# Walking a helix along a strand edge: a designed minibinder against THEM4

Target, acyl-coenzyme A thioesterase THEM4 from the Terrabacteria group (possibly one domain of it): MSATDRPELGVDDYCFACGRANPKGLHLTFRFEGEEYVCDFTAAREYQGWTDILHGGIVSTVMDEVMTRMLWERRISAMTAELTVRLKRPTPVGQPLTARAWLVSQRRRLYETEAELALADGTVTATATGKFLQVDPPGE

Starting binder, a 90-residue minibinder: DEKERKKLIKQVKKAVKKLRKAAKTAGPDDAALARAAADDLEKAIREHGGNLIKLAYQARRAVRKHRFKIHQSGNEELIEIIEALAEILQ

Backbone model:
């Protein structure tokens, strides 16, 4: 797939993960801490799967978003090409959580990233790897 | 515990030794990368070697700080060293 065949990426504040305008969204917010991109959040009960356990699909959404938004904030417009999430332990709803992401490598337009999700006490409940393909910026 | 702490120190020191050895035979840019990573890891040992949790945390942060630039260097020896340490620190 050539870069000229790819759509331009737009932002309308309706993203399920971080969009403020999406009333059903997670409304995640982020900051850099050195080379890490960090999201602190508490998952509402509405997002549980099994009783008191955050749905694994929502975990995956958070992991994808922290890596995707990290690239966006580094001025890299990229689409997820591959996301691998390992659900190591149940992630509870109703408790503070931290998702962290960082860059591992880049070759041409392919960016490789990693992320982890942890409880306040540092227990890691999930890890992720991502492969992202950079698209051309609009109007260049 | 104390045994895990001493083991971690040995593993980080081994990576530092490998990085500094690699720096001696690398070109200037790769040598600078290797030395920068080694310096941060030694700092982690020096400042936090008395506490397993703090040492592990700071060593992971040092690896994450240097990992991308080392990959971008294309230096396979440096990549191997940093990836092996990253695996140990997981």
């Amino acid at each position: 797939m050539s870069a000229t065949d790819r759509p331009e990426l737009g932002v309308d504040d309706y993203c399920f993960a971080c969009g403020r305008a999406n009333p059903k969204g997670l409304h995640l917010t982020f900051r850099f801490e050195g080379e890490e991109y960090v999201c602190d959040f508490t998952a509402a009960r509405e997002y549980q799967g099994w009783t008191d356990i955050l749905h694994g699909g929502i975990v995956s959404t958070v992991m994808d978003e922290v890596m995707t938004r990290m690239l966006w904030e580094r001025r890299i417009s990229a689409m997820t090409a591959e996301l691998t999430v390992r659900l190591k332990r149940p992630t509870p709803v109703g408790q503070p959580l931290t998702a962290r992401a960082w860059l591992v490598s880049q070759r041409r337009r392919l960016y490789e990233t990693e992320a982890e999700l942890a409880l306040a006490d540092g227990t890691v409940t999930a890890t992720a790897t991502g492969k992202f393909l950079q698209v051309d910026p609009p109007g260049e | 515990d104390e045994k895990e702490r001493k083991k971690l120190i040995k593993q980080v020191k081994k990576a530092v030794k490998k990085l500094r050895k690699a720096a001696k035979t690398a070109g200037p840019d790769d040598a600078a990368l290797a030395r920068a990573a080694a310096d941060d890891l030694e700092k982690a040992i020096r400042e936090h070697g008395g506490n397993l949790i703090k040492l592990a945390y700071q060593a992971r942060r040092a690896v994450r700080k240097h990992r991308f630039k080392i990959h971008q260097s294309g230096n396979e020896e440096l990549i191997e060293i940093i990836e092996a340490l990253a695996e140990i620190l997981q």

Acyl-CoA thioesterases cut the thioester bond that joins an acyl group to coenzyme A. The target surface considered here is built mostly from strands. It offers acids (E36, E114, E116), a base (R100) and a run from W102 through L103, V104 and S105 to Q106. Loop residues such as E35, D121 and G122 lie at its margins.

The binder met this surface with its third helix. R61 and R64 formed salt bridges with the target's E36, and R64 also reached E116 and lay against W102. K65 sat against E35. R67 paired with E114 and rested on V104, while F68 covered L103, S105 and Q106. H71 touched S105, and the side chain of Q72 hydrogen-bonded to the backbone of Q106.

Both the structures and the binding outcomes below were computed by a structure prediction model; no assay has tested them. Each variant is compared with the parent, meaning the best design up to that point.

## 1. F68R, H71Q and Q72A

This variant changed three neighbors at the Q106 end of helix 3, and was predicted to bind worse than the parent, which stayed in place. F68 had lain on L103, S105 and Q106, H71 on S105, and Q72 had bonded to the Q106 backbone. The model gave no reliable placement for the new side chains. One likely factor is that F68R put a charge where an aromatic ring had covered L103, but the three swaps cannot be separated.

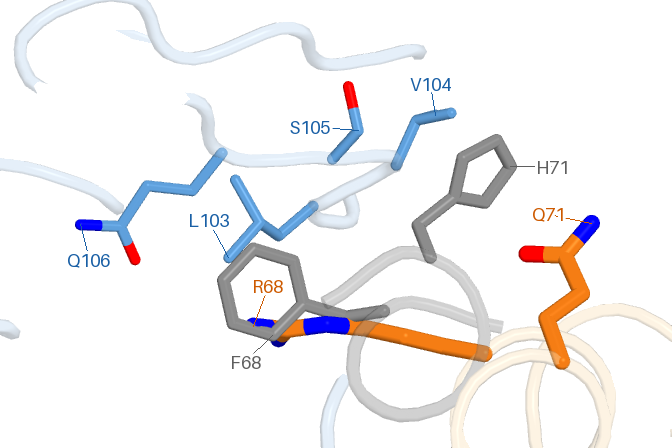
F68R and H71Q (orange) over the old side chains (gray), near target residues L103, V104, S105 and Q106 (blue). Dashes in these pictures mark polar contacts in a single prediction; the text counts only contacts that most of the models share.

## 2. R67V and F68S

Two adjacent residues changed here, and predicted affinity fell sharply; the parent was kept. In the parent, R67 paired with E114 and packed against V104, beside F68 on L103, S105 and Q106. Valine has no charge to offer E114, and serine is small and polar, so both losses may have contributed. The variant's own contacts could not be read with confidence.

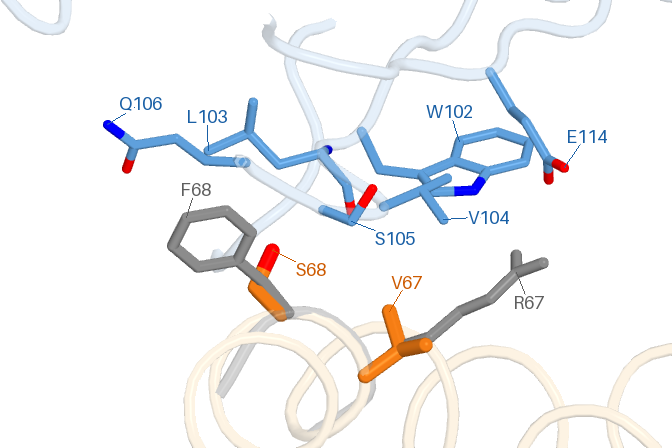
R67V and F68S laid onto the earlier design's pose, near W102, L103, V104, S105, Q106 and E114.

## 3. Q58H

A single swap in helix 3 replaced glutamine with histidine, and it was predicted to improve binding. Q58H was carried forward into a new parent. Neither the old nor the new side chain held a steady contact with the target, so the interface does not explain the gain.

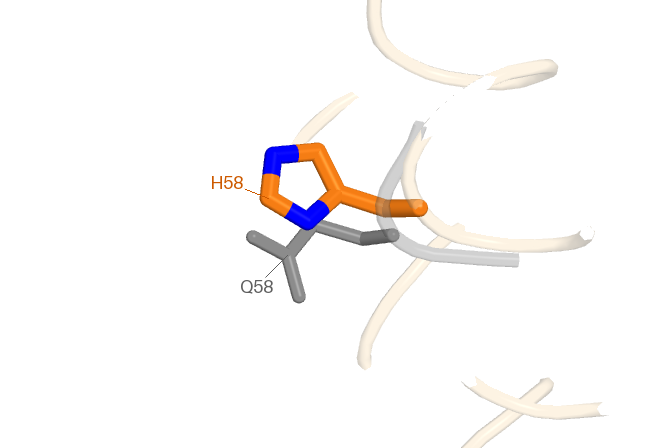
Q58H on helix 3, with no target residue close enough to be drawn.

## 4. R67L, F68T and E83L

This variant altered R67 and F68 together with E83 on helix 4, and was predicted to be strongly harmful, so the parent stood. R67 had its salt bridge with E114, F68 its packing on L103, S105 and Q106, and E83 only a marginal touch on V104. Leucine cannot replace arginine's charge, and threonine is smaller than phenylalanine and not aromatic. Those are plausible reasons, though no trustworthy bound arrangement emerged to test them.

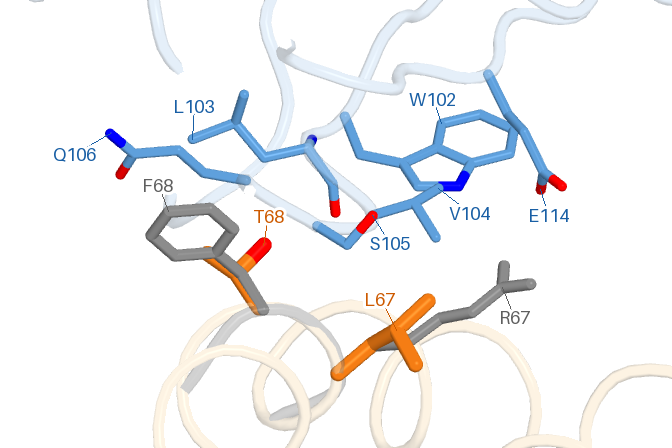
R67L and F68T laid onto the earlier design's pose, near W102, L103, V104, S105, Q106 and E114.

## 5. Q72E

Here one swap stood alone: glutamine to glutamate at position 72. Predicted binding became much worse, and the parent did not change. The Q72 side chain had hydrogen-bonded to the backbone of Q106 and packed on that residue. Glutamate is close in size but negatively charged, which suggests that the neutral amide mattered. The model was not sure how the variant would sit.

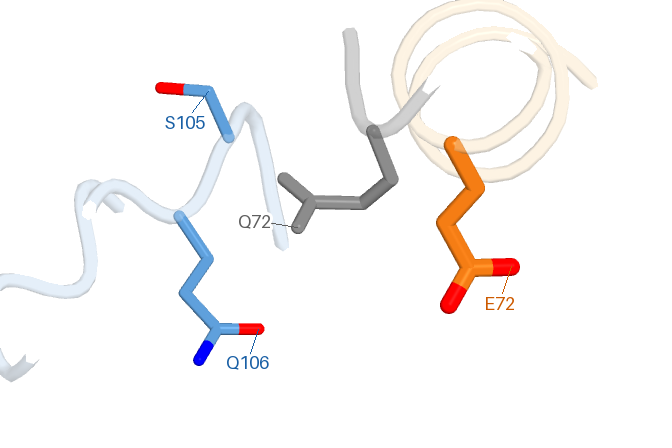
Q72E near target residues S105 and Q106.

## 6. R64H

Arginine 64 became histidine, and the swap was predicted to impair binding; the parent held. R64 had packed on E36 and W102 and formed salt bridges with E36 and E116. H64 kept a hydrogen bond to E36 and packing on W102. Nearby, Y57 gained a hydrogen bond to R100, R60 a salt bridge with E116, and R61 one with E33, while R61 lost its packing on E36. With gains and losses mixed, the contacts only partly account for the fall.

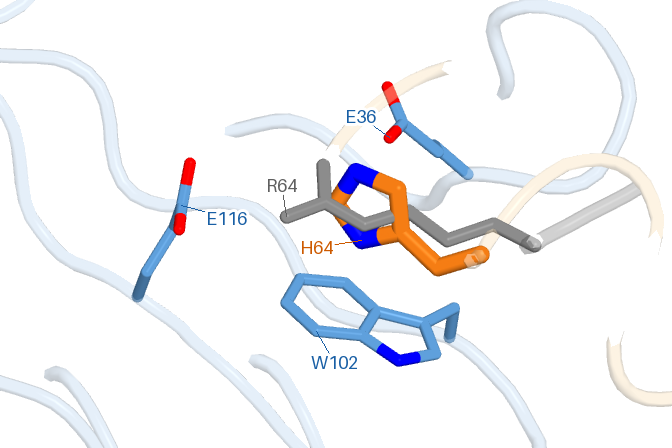
R64H near target residues E36, W102 and E116.

## 7. L33M and R64N

This variant paired a helix 2 swap, L33M, with asparagine at position 64, and predicted affinity rose. Both swaps entered the new parent. N64 gave up arginine's salt bridges but hydrogen-bonded to E36 and W102 and packed on both. Elsewhere, I53 came to rest on G122, Y57 hydrogen-bonded to R100, and R60 paired with E116. A small, polar, uncharged side chain may fit well between E36 and W102. Residue 33 touched no part of the target before or after, yet its share of the gain remains unknown.

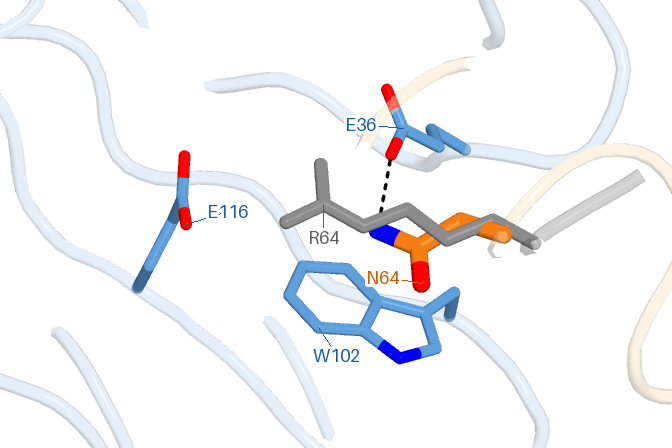
R64N near target residues E36, W102 and E116.

## 8. R61S and Q72H

Two helix 3 positions changed, and the variant was predicted to bind worse, leaving the parent as it was. R61 had paired with E36 and E116 and packed on E36 and R100, despite sharing R100's positive charge. S61 kept only a hydrogen bond to E36, and H72 lost the bond to the Q106 backbone. Around them, Y57 exchanged its side-chain bond to R100 for one from its own backbone and packed on A118, while R60 came near the like-charged R100. Serine's lack of charge probably weakened the hold on the acids, but Q72H may share the blame.

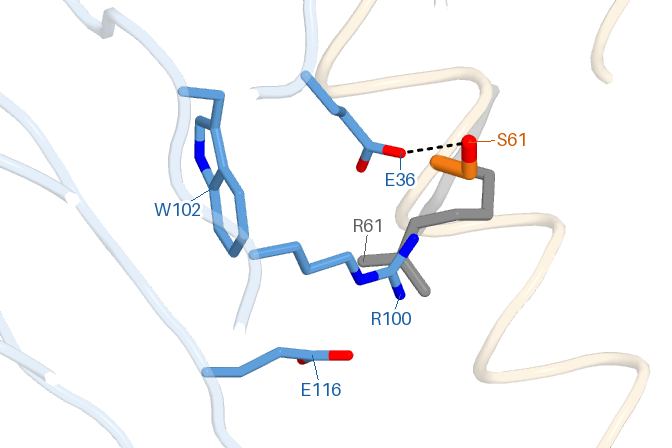
R61S near target residues E36, R100, W102 and E116.

## 9. K65R and F68L

With one basic residue exchanged for another and phenylalanine for leucine, predicted affinity dropped steeply. The parent was retained. Residue 65 made the same faint contact with E35 either way. L68 still packed on L103 but no longer on S105 or Q106. H71 also came away from V104 and S105, and Q72 lost its bond to the Q106 backbone. The smaller, non-aromatic leucine perhaps covered too little of this stretch.

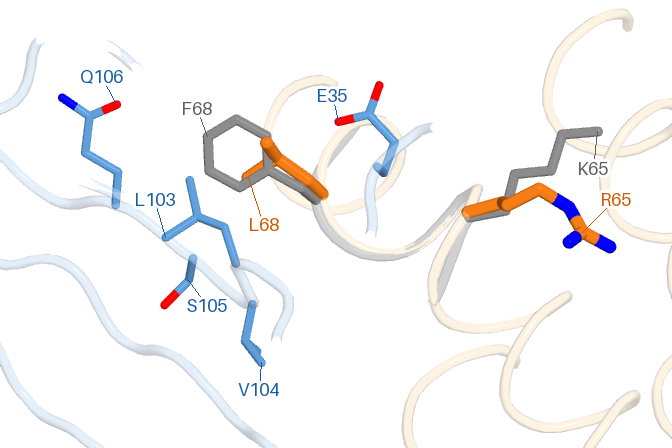
K65R and F68L near target residues E35, L103, V104, S105 and Q106.

## 10. Y57R and E77I

This variant placed arginine at position 57 and isoleucine on helix 4, and was predicted to be harmful, so the parent remained. Y57 had hydrogen-bonded to R100 and packed on G122; R57 made only faint contact with D121 and G122. I53 left G122, and R61 lost its packing on E36 and R100. A second positive charge facing R100 is a likely drawback. Residue 77 had no steady target contact in either design.

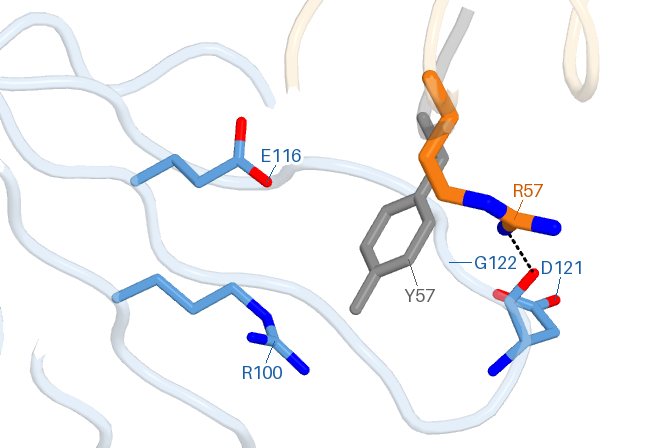
Y57R near target residues R100, E116, D121 and G122.

## 11. N64R, F68R and E80K

Arginine returned to position 64, joined by F68R and a helix 4 charge reversal, E80K. The combination was predicted to bind far worse, and the parent was unchanged. N64 had bonded to E36 and W102, F68 had packed on L103, S105 and Q106, and E80 had touched nothing on the target. The added positive charge, especially in place of the F68 ring, may have been unwelcome. No dependable pose was available to show which swap mattered most.

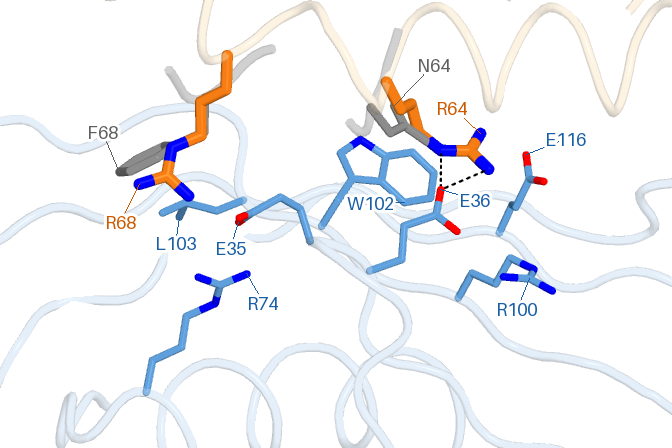
N64R and F68R near target residues E35, E36, R74, R100, W102, L103 and E116.

## 12. R60N

Only position 60 changed, from arginine to asparagine, and this was predicted to impair binding severely. The parent stayed. R60 had formed a salt bridge with E116; N60 hydrogen-bonded to R100 instead. The new bond apparently did not make up for the lost charge pairing.

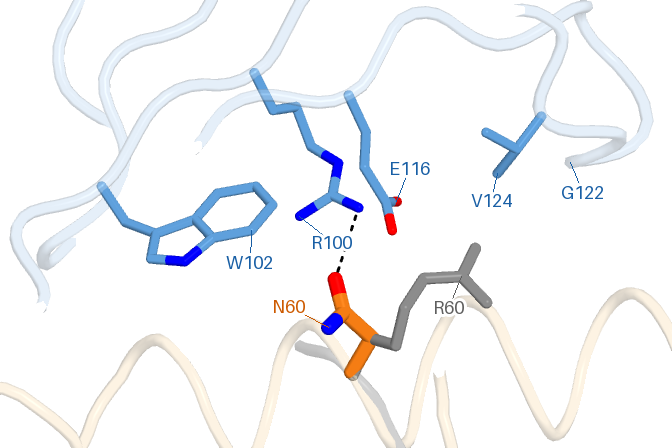
R60N near target residues R100, W102, E116, G122 and V124.

## 13. F68Y and Q72N

These swaps kept a ring at 68 and an amide at 72, yet predicted binding worsened greatly, and the parent was not replaced. Y68 packed on L103, V104 and S105 and hydrogen-bonded to Q106. N72, however, no longer held the Q106 backbone. Asparagine's shorter side chain may be the reason for that loss, though a cost from tyrosine's added polarity cannot be ruled out.

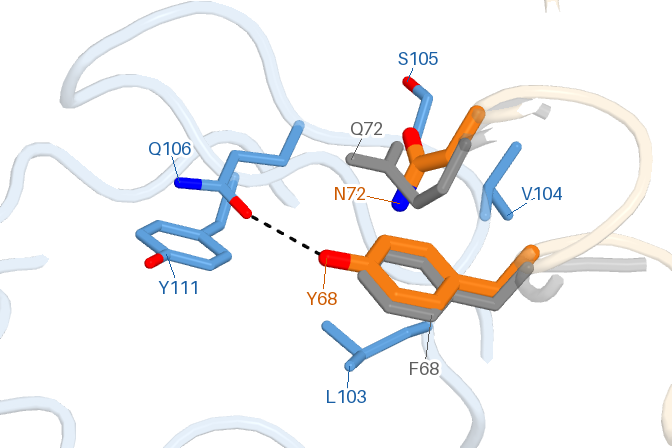
F68Y and Q72N near target residues L103, V104, S105, Q106 and Y111.

## 14. Y57R and F68L

This variant combined arginine at 57 with leucine at 68, and was predicted to be very harmful; the parent carried on. At stake were Y57's bond to R100 and contact with G122, plus F68's cover over L103, S105 and Q106. Like charge near R100 and the loss of an aromatic ring are both reasonable suspects. The model offered no firm view of the altered interface.

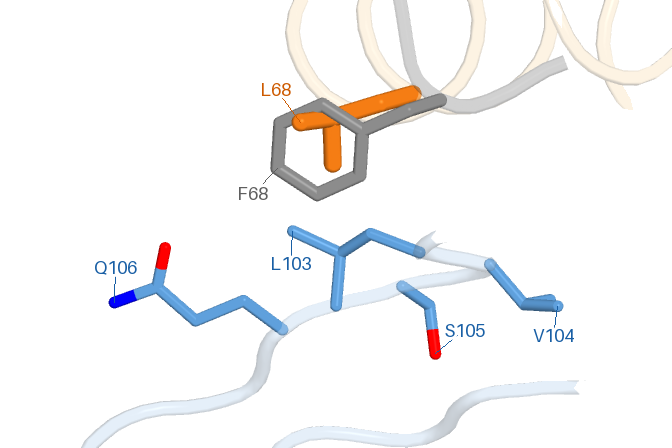
F68L near target residues L103, V104, S105 and Q106.

## 15. A37L, I45V and H66Y

Two swaps on helix 2 and one on helix 3 were made together, and the variant was predicted to bind better. All three were carried into the new parent. None of these positions held a steady target contact before or after, so the contacts give no reason for the gain, nor any way to divide it.

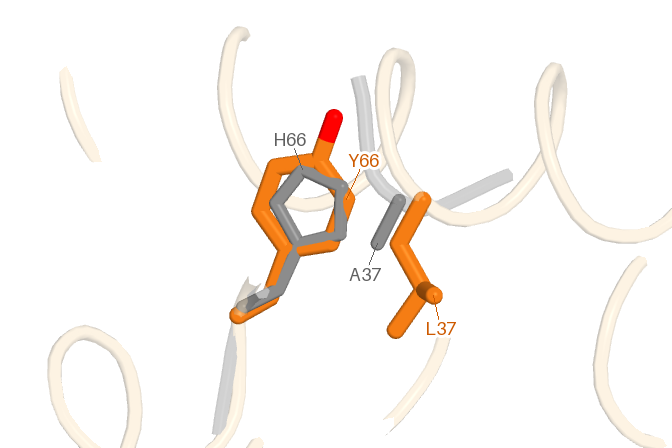
A37L and H66Y, with no target residue close enough to be drawn.

## 16. R61Y and E83A

Tyrosine replaced arginine at 61 and alanine replaced glutamate at 83, and predicted affinity fell heavily. The parent was kept. R61 had paired with E36 and E116 and packed on R100; Y61 only packed on E36, although Y57 now packed on R100. E83's marginal touch on V104 vanished. The missing positive charge at 61 is the likelier cause, but the swaps were not tested apart.

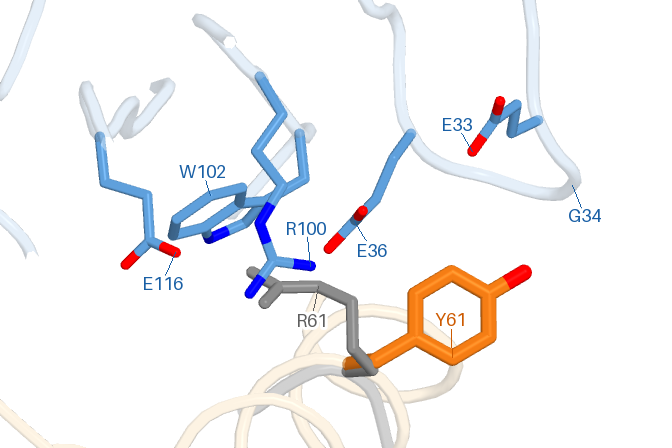
R61Y near target residues E33, G34, E36, R100, W102 and E116.

## 17. R61A and R67M

Two arginines gave way to uncharged residues, and the variant was predicted to bind much worse, so the parent stood. R61 had served E36 and E116, and R67 had served E114 while packing on V104. Neither alanine nor methionine can form those salt bridges, which may explain the fall. How the variant would dock was left unclear.

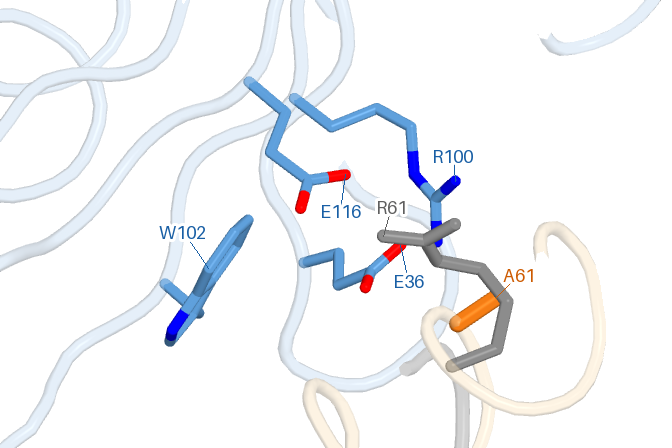
R61A near target residues E36, R100, W102 and E116.

## The best design

The overall best is the parent from variant 15, carrying L33M, A37L, I45V, Q58H, R64N and H66Y. It was predicted to bind far better than the starting design, with a confidently modelled interface.

Final binder: DEKERKKLIKQVKKAVKKLRKAAKTAGPDDAAMARALADDLEKAVREHGGNLIKLAYHARRAVNKYRFKIHQSGNEELIEIIEALAEILQ

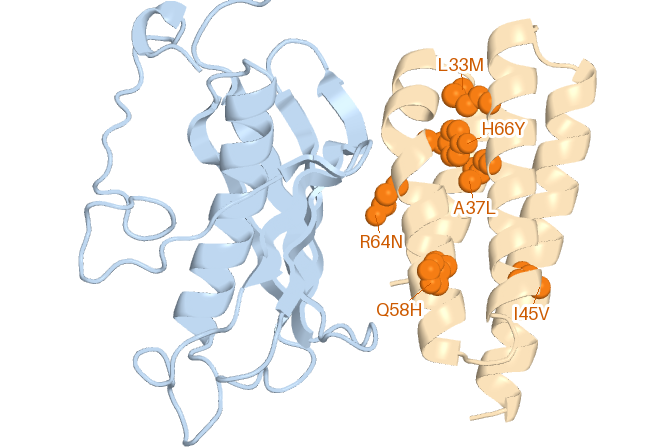
The whole final complex, with the target in pale blue, the binder in pale orange and the side chains that differ from the start as orange spheres.

## What this target wants from a binder

The predictions favor a helix that matches the target's acids with bases. Arginine at 60 faces E116, and its loss was costly on its own. Arginine at 61 faces E36 and E116, and arginine at 67 faces E114; every uncharged replacement there did worse, though always alongside another swap.

At 68 they favor phenylalanine over L103, S105 and Q106. Arginine, serine, threonine, leucine and tyrosine all appeared in weaker variants, but never alone. At 72 they favor glutamine, whose side chain holds the Q106 backbone. Glutamate failed there by itself in the model, and alanine, histidine and asparagine did so in company.

At 64, asparagine bonding to E36 and W102 looks suitable, with the caveat that it arrived with L33M; histidine alone was predicted to be worse than arginine. At 57, tyrosine near R100 seems preferable to arginine, which fared poorly in both combinations that included it.

The predictions therefore advise against putting positive charge beside R100 at position 57, trimming the ring at 68, or neutralizing the arginines that face acids. They also leave a caution: Q58H and the trio A37L, I45V and H66Y helped in the model without steady target contacts, so a list of contacts does not capture everything the model rewards.